Changing a nanobody against acyl carrier protein

The target is a bacterial acyl carrier protein: MDHEALTQLVAETFGIAPDRVRDELAYESIPEWDSLNHVNLMLALEQRTGRSIDEDTMVELTTVAAIREFVAR

The starting nanobody, numbered sequentially along its chain, is: QVQLQESGGGLVQPGGSLRLSCAASGSLSNYGLVGWYRQAPGKQREPVAISLSESYTLYAEPVKGRFTISRDNAQNKVYLQMNSLKPEDTAVYYCWLKSRSGASHSWGQGTQVTVSS

The predicted pose of the binder on its target:
Amino acid sequence: MDHEALTQLVAETFGIAPDRVRDELAYESIPEWDSLNHVNLMLALEQRTGRSIDEDTMVELTTVAAIREFVAR
Amino acid sequence: QVQLQESGGGLVQPGGSLRLSCAASGSLSNYGLVGWYRQAPGKQREPVAISLSESYTLYAEPVKGRFTISRDNAQNKVYLQMNSLKPEDTAVYYCWLKSRSGASHSWGQGTQVTVSS
């Protein structure tokens, strides 16, 4: 999953403009990234990557930077 | 994969109630998370309610206090009780499941809910 695809996925999941999706963007740093939308984003990542995301991983992926590292592996 | 079929949608007046039902073709006990999503015309599909366990459920802010998700593992059904319906709730509603141990998700085909006078 490349950088542009992740940016679009995050933007669509939160209903925000793609230019707001920067590496420092974090869980609860904007109203759109709340608990429900965090779970929804993790589920969308699972669908796109085919990789299982368990509870321990969900609590680690709380910034866009962390998610970029996760999908790059 | 389990197949999902929603029912219970329809036309209802503002302030009314509907109960959506989702029948699963396989055992719900194999699935850890269950949920309801909705998609209004011209909008992205959005989560409405996600049940992480029997006692832990997340609701979208616009539906808190009005909608209740539940499931019946013995009958392999998931429900969404919708009260105090508003025109803004008009959408196709989708049942959704996630497997306990993998990345497998299942979606229903959707049921239309229309809230209009």

All structures and outcomes here are computed, not measured, so real binding may differ.

Problem: The starting binder has no reliable pose, so its contacts are unknown. What does changing its CDR3 residue Ala103 to Arg do?

Solution: The change is predicted to be damaging. The pose stays uncertain, leaving no contacts to explain why. The start remains the reference, meaning the best design so far, on which each new one is built and judged.

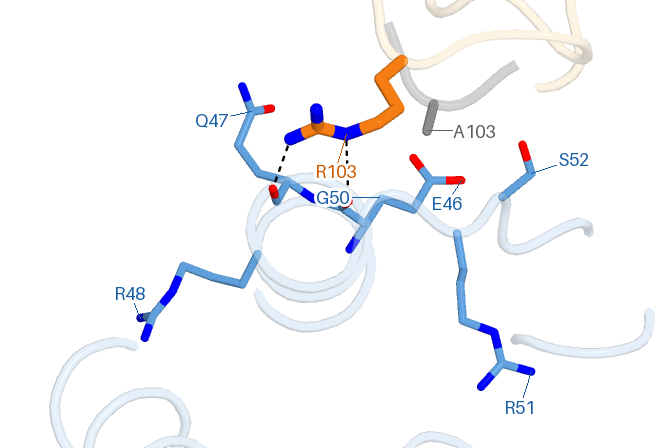
Ala103 to Arg near target Glu46, Gln47 and Arg51, with the old side chain gray, the new orange and the target blue. Throughout, dashed lines are the polar contacts of just the one model drawn; only those that persist from model to model count as bonds in the text.

Problem: Still without known contacts, what follows from changing binder Leu58 to Ala in CDR2 and Ala103 to Ile?

Solution: The pair is predicted to be highly advantageous and becomes the reference. A definite pose emerges, with Ala58 against target Ser35 and Leu36, and Ile103 against target Glu46, Gly50 and Ser52. Both may fit these surfaces better, but neither can be credited alone.

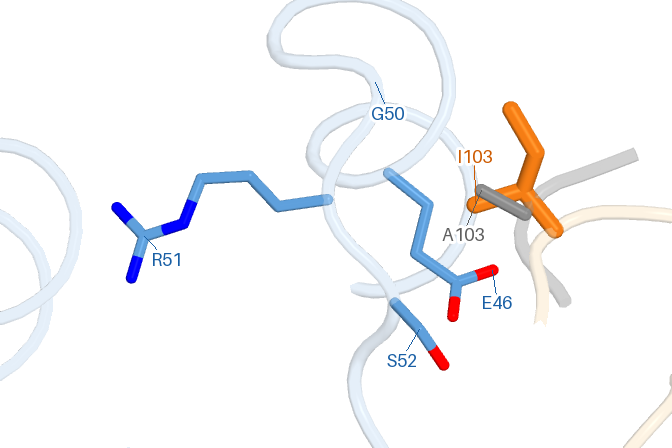
Ala103 to Ile, with target Glu46, Gly50, Arg51 and Ser52.

Problem: In CDR2, binder Leu52 rests on target Met58. How does Leu52 to Ser fare?

Solution: It is predicted to be very damaging. Ser52 meets target Glu55 instead, and binder Tyr56 trades target Val59 for Ser35 and Val39. Position 52 may need a nonpolar side chain.

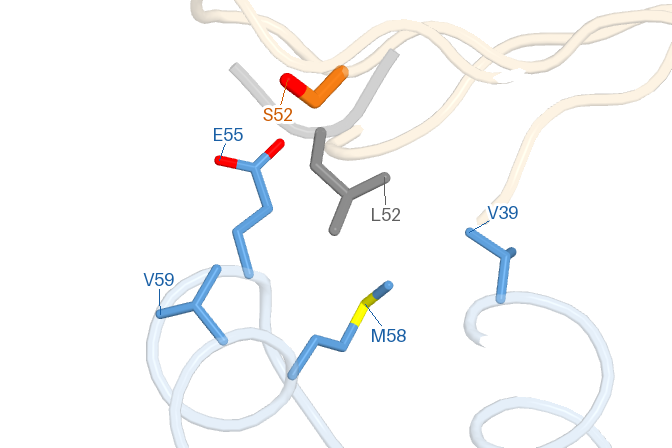
Leu52 to Ser, with target Glu55 and Met58.

Problem: In CDR3, binder Lys98 touches target Leu43 and Met58, salt-bridges Glu46 and hydrogen-bonds to the Ile53 backbone. Binder Ile103 covers target Glu46, Gly50 and Ser52. What about Lys98 to Arg with Ile103 to Trp?

Solution: Together they are predicted to be strongly damaging. Arg98 keeps the polar links but loses the packing, and Trp103 retains only target Gly50. Either larger side chain may fit poorly.

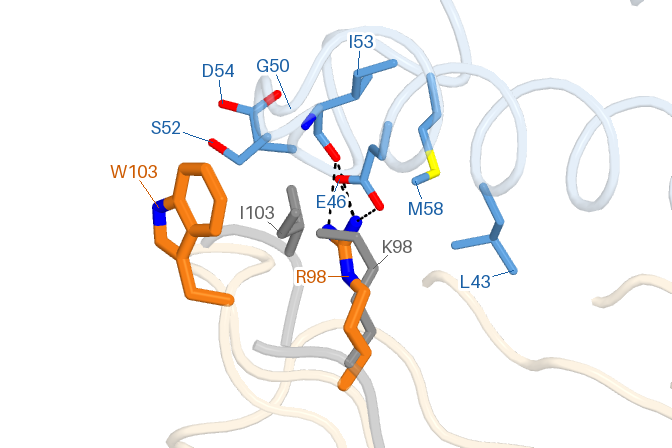
Lys98 to Arg and Ile103 to Trp, with target Leu43, Glu46 and Gly50.

Problem: Binder Leu52 touches target Met58, and binder Ile103 the target loop around Gly50. What if Leu52 changes to His and Ile103 to Gln?

Solution: This design is predicted to be severely damaging. No dependable pose remains, possibly because two hydrophobic contact residues become polar.

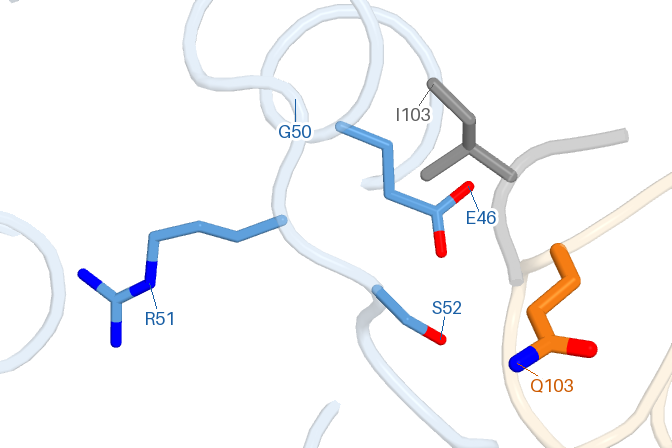
Ile103 to Gln, laid onto the earlier pose beside target Glu46, Gly50 and Ser52.

Problem: Binder Arg100 in CDR3 forms a salt bridge with target Glu55. What does Arg100 to Tyr do?

Solution: Tyrosine is predicted to be very damaging. The binder loses its defined placement, suggesting that the charge pair, which a neutral ring cannot supply, anchors it.

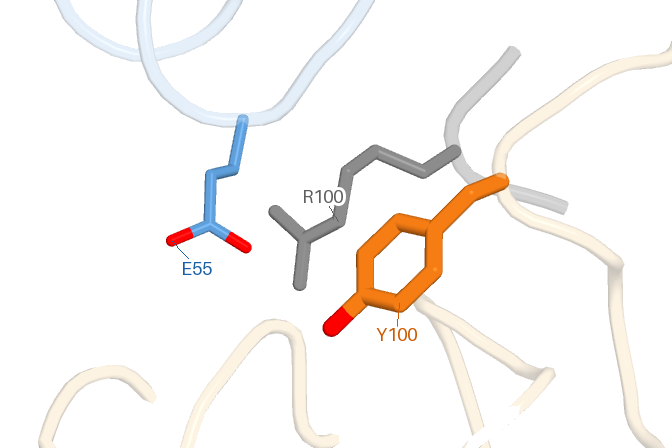
Arg100 to Tyr, with target Glu55.

Problem: Binder Ile50 in CDR2 lies against target Leu36 and Val39. How does Ile50 to Ala compare?

Solution: The shortening is predicted to be highly damaging, and the pose becomes uncertain. A methyl group probably cannot cover this hydrophobic helix face.

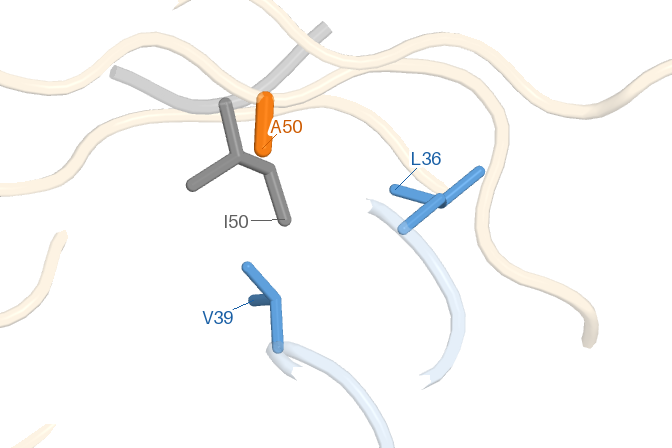
Ile50 to Ala, with target Leu36 and Val39.

Problem: Binder Ile103 sits on target Glu46, Gly50 and Ser52. What comes of Ile103 to Asp?

Solution: A strongly damaging effect is predicted, with no settled pose. Aspartate removes nonpolar surface and may repel target Glu46.

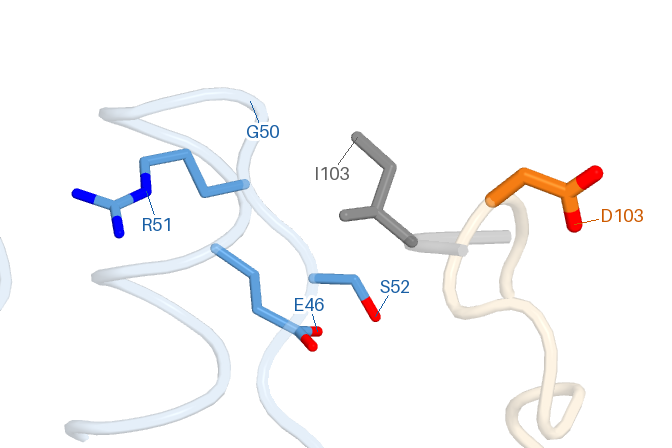
Ile103 to Asp, with target Glu46, Gly50 and Ser52.

Problem: Binder Lys98 and Ile103 both touch target Glu46 and the nearby loop. What about Lys98 to Ala with Ile103 to Met?

Solution: The combination is predicted to be very damaging and leaves no clear pose. Losing the salt bridge is a plausible cause, though methionine may contribute.

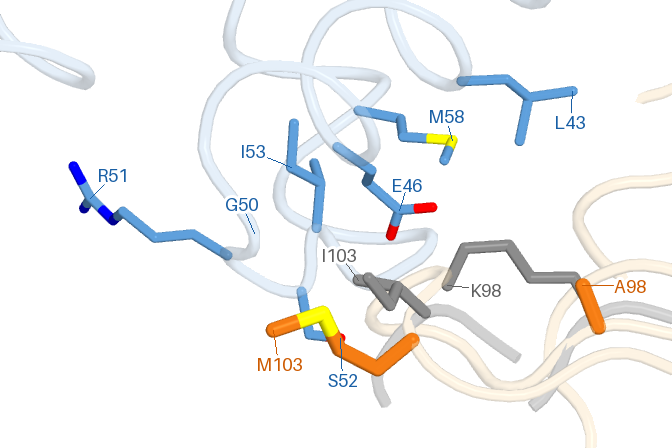
Lys98 to Ala and Ile103 to Met, laid onto the earlier pose near target Leu43, Glu46 and Ile53.

Problem: Binder Ser101 in CDR3 only grazes target Ser52. Does Ser101 to Gly matter?

Solution: It is predicted to be advantageous and joins the reference. Gly101 makes similarly little contact, but the backbone of binder Ile103 gains a hydrogen bond to target Gln47. Glycine's flexibility may let the loop settle better.

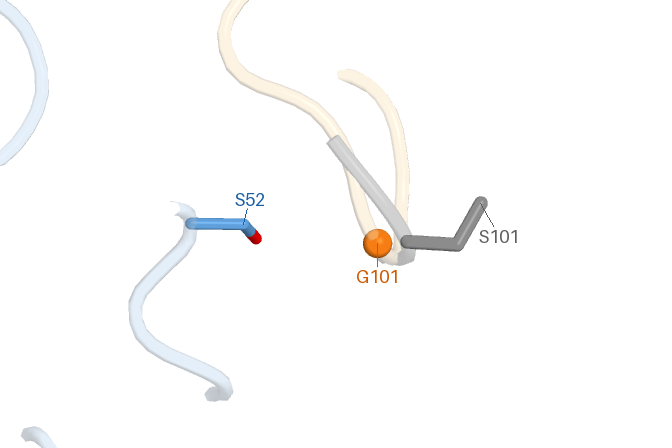
Ser101 to Gly, with target Ser52.

Problem: Binder Ile50 covers target Leu36 and Val39, while binder Arg100 pairs with target Glu55. What follows from Ile50 to Ser with Arg100 to Asn?

Solution: This is predicted to be severely damaging. The binder cannot be placed reliably, probably because both hydrophobic bulk and a positive charge are gone.

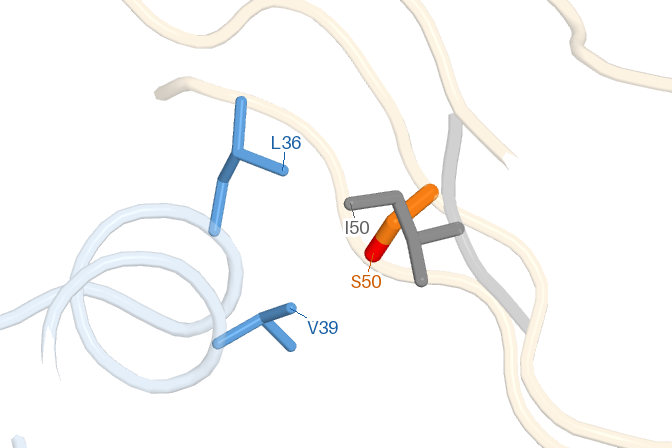
Ile50 to Ser, with target Leu36 and Val39.

Problem: In CDR1, binder Leu33 contacts target Glu55 and Met58. How does Leu33 to Phe fare?

Solution: Phenylalanine is predicted to be very damaging. It keeps target Met58 and exchanges Glu55 for Asp54, while the hydrogen bond to target Gln47 disappears. The larger ring may nudge CDR3 out of position.

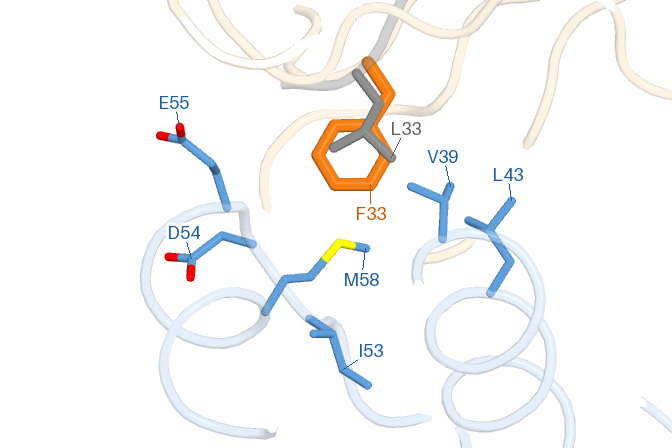
Leu33 to Phe, with target Asp54, Glu55 and Met58.

Problem: Binder Leu33 meets target Glu55 and Met58, and binder Lys98 meets target Leu43 and Glu46. What if Leu33 to Phe comes with Lys98 to Arg?

Solution: The pair is predicted to be highly damaging. Phe33 touches target Leu43 and Met58. Arg98 keeps the salt bridge and bonds to the target Ile53 backbone, which apparently cannot offset the bulkier ring or the loss of lysine's packing.

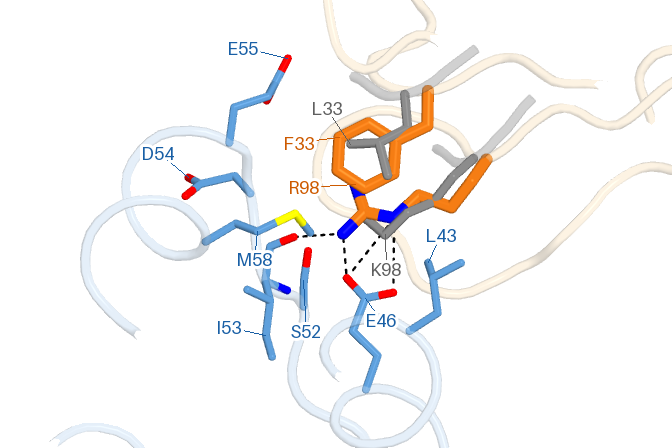
Leu33 to Phe and Lys98 to Arg, with target Leu43, Glu46, Ile53 and Met58.

Problem: Binder Leu33 lies on target Glu55 and Met58, and binder Ala58 on target Ser35 and Leu36. What do Leu33 to Met and Ala58 to Leu do?

Solution: They are predicted to be strongly damaging. Leu58 also reaches target Val39, but Met33 only brushes the target, and binder Leu52, Tyr56 and Lys98 lose contacts. Bulk at 58 may prop the surfaces apart, though its effect is not isolated.

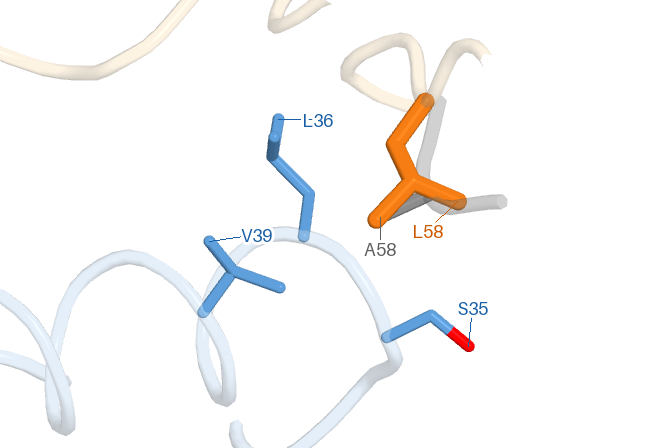
Ala58 to Leu, with target Ser35, Leu36 and Val39.

Problem: Binder Ile103 contacts target Glu46, Gln47, Gly50 and Ser52, while its neighbor Ser104 has no lasting partner. What about Ile103 to Ala with Ser104 to Gly?

Solution: A very damaging result is predicted. Neither new residue holds the target, and binder Gly102 loses its backbone hydrogen bond to target Ser52. Less bulk and more flexibility probably loosen CDR3.

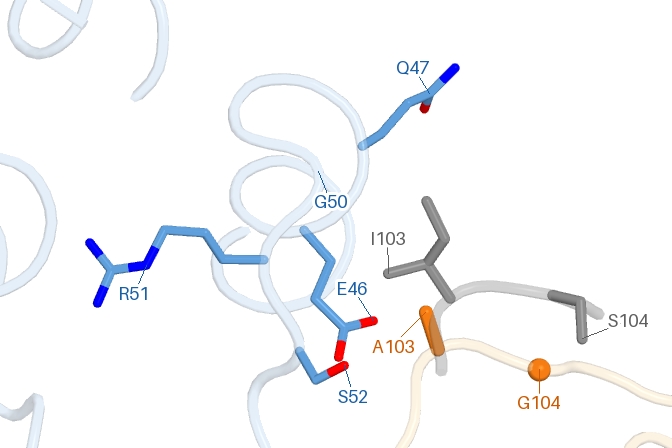
Ile103 to Ala and Ser104 to Gly, with target Glu46, Gln47 and Ser52.

Problem: Binder Ile103 rests on target Glu46, Gly50 and Ser52, its backbone bonded to target Gln47. How does Ile103 to Tyr compare?

Solution: The change is predicted to be highly damaging. Tyr103 hydrogen-bonds to the target backbone at Gly50, Arg51 and Ser52, but the Gln47 bond goes, as does binder Lys98's packing against target Glu46. Shape seems to matter more here than added hydrogen bonds.

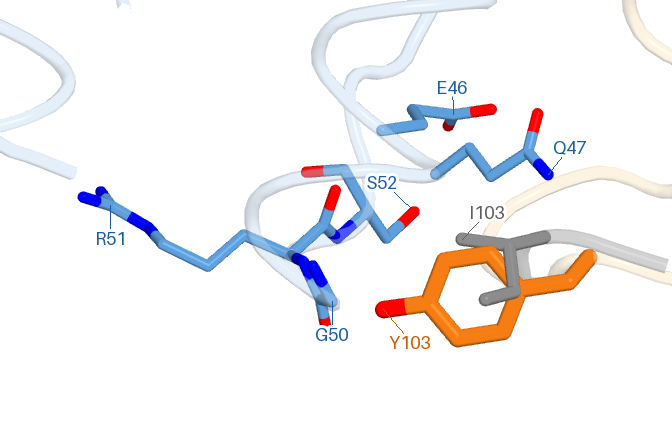
Ile103 to Tyr, with target Glu46, Gly50, Arg51 and Ser52.

Problem: In CDR1, binder Gly32 skims target Glu55, and binder Leu33 touches target Glu55 and Met58. What follows from Gly32 to Asn with Leu33 to Val?

Solution: This design is predicted to be severely damaging. The pose shifts, leaving Asn32 without a steady partner and Val33 on target Leu43. New contacts with target Asn40 apparently do not repay those lost by binder Tyr56, Ala58 and Lys98.

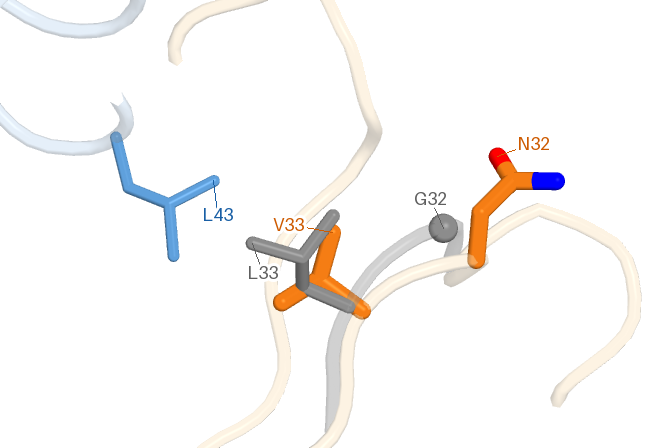
Gly32 to Asn and Leu33 to Val near target Leu43, with the old binder laid onto the new pose.

Problem: Binder Leu52 now touches target Val39 and Met58, and the backbone of binder Gly102 in CDR3 bonds to target Ser52. What about Leu52 to Val with Gly102 to Thr?

Solution: The pair is predicted to be advantageous and becomes the reference. Val52 meets target Glu55, Thr102 keeps the backbone bond, and binder Tyr56 settles against target Ser35 and His38, bonding to the Ser35 backbone. Serine at 52 makes some of the same contacts, so valine's nonpolar character or the threonine may account for the gain.

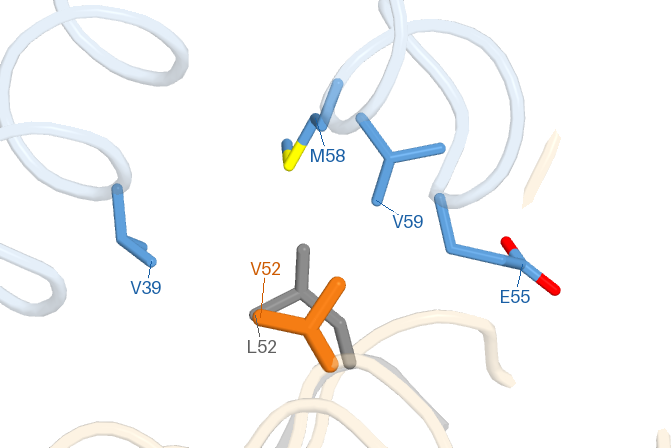
Leu52 to Val, with target Val39, Glu55 and Met58.

Problem: Binder Ile50 rests on target Val39, and binder Ala58 on target Ser35 and Leu36. What do Ile50 to Met and Ala58 to Ser do?

Solution: They are predicted to be very damaging. Met50 moves to target Leu36 and Ser58 hydrogen-bonds to target Ser35, while binder Tyr56 loses target His38 and its Ser35 bond, bonding to target Tyr27 instead. The rearranged CDR2 probably fits less well.

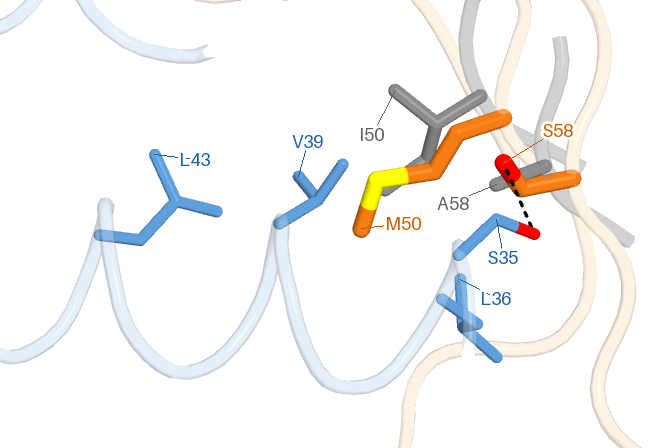
Ile50 to Met and Ala58 to Ser, with target Ser35, Leu36 and Val39.

The best design overall carries Leu52 to Val, Leu58 to Ala, Ser101 to Gly, Gly102 to Thr and Ala103 to Ile. It has a confidently modelled interface and is predicted to be highly advantageous over the start: QVQLQESGGGLVQPGGSLRLSCAASGSLSNYGLVGWYRQAPGKQREPVAISVSESYTAYAEPVKGRFTISRDNAQNKVYLQMNSLKPEDTAVYYCWLKSRGTISHSWGQGTQVTVSS

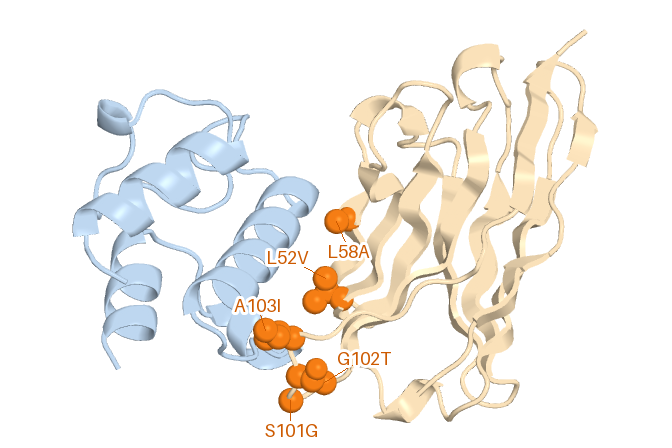
The final complex, with the target pale blue, the binder pale orange and the changed side chains as orange spheres.

The predictions favor a binder that covers the target's hydrophobic helix surfaces with closely sized side chains: Leu33 on target Met58, Ile50 on target Val39, Pro47 and a small Ala58 on target Leu36, and Trp96 on target Leu43. Binder Tyr56 spans target Ser35, His38, Val39 and Val59, and binder position 52 does best when aliphatic.

In CDR3, they favor two positive charges, Lys98 for target Glu46 and Arg100 for target Glu55. Binder Gly101 and Thr102 offer backbone hydrogen bonds to target Ser52, and a branched, nonpolar Ile103 lies against the same loop.

They disfavor removing those charges, shrinking binder Ile50, placing serine at 52, putting an aromatic ring at 33 or 103, or adding charge at 103. Extra hydrogen bonds are not expected to rescue a design that disturbs this packing.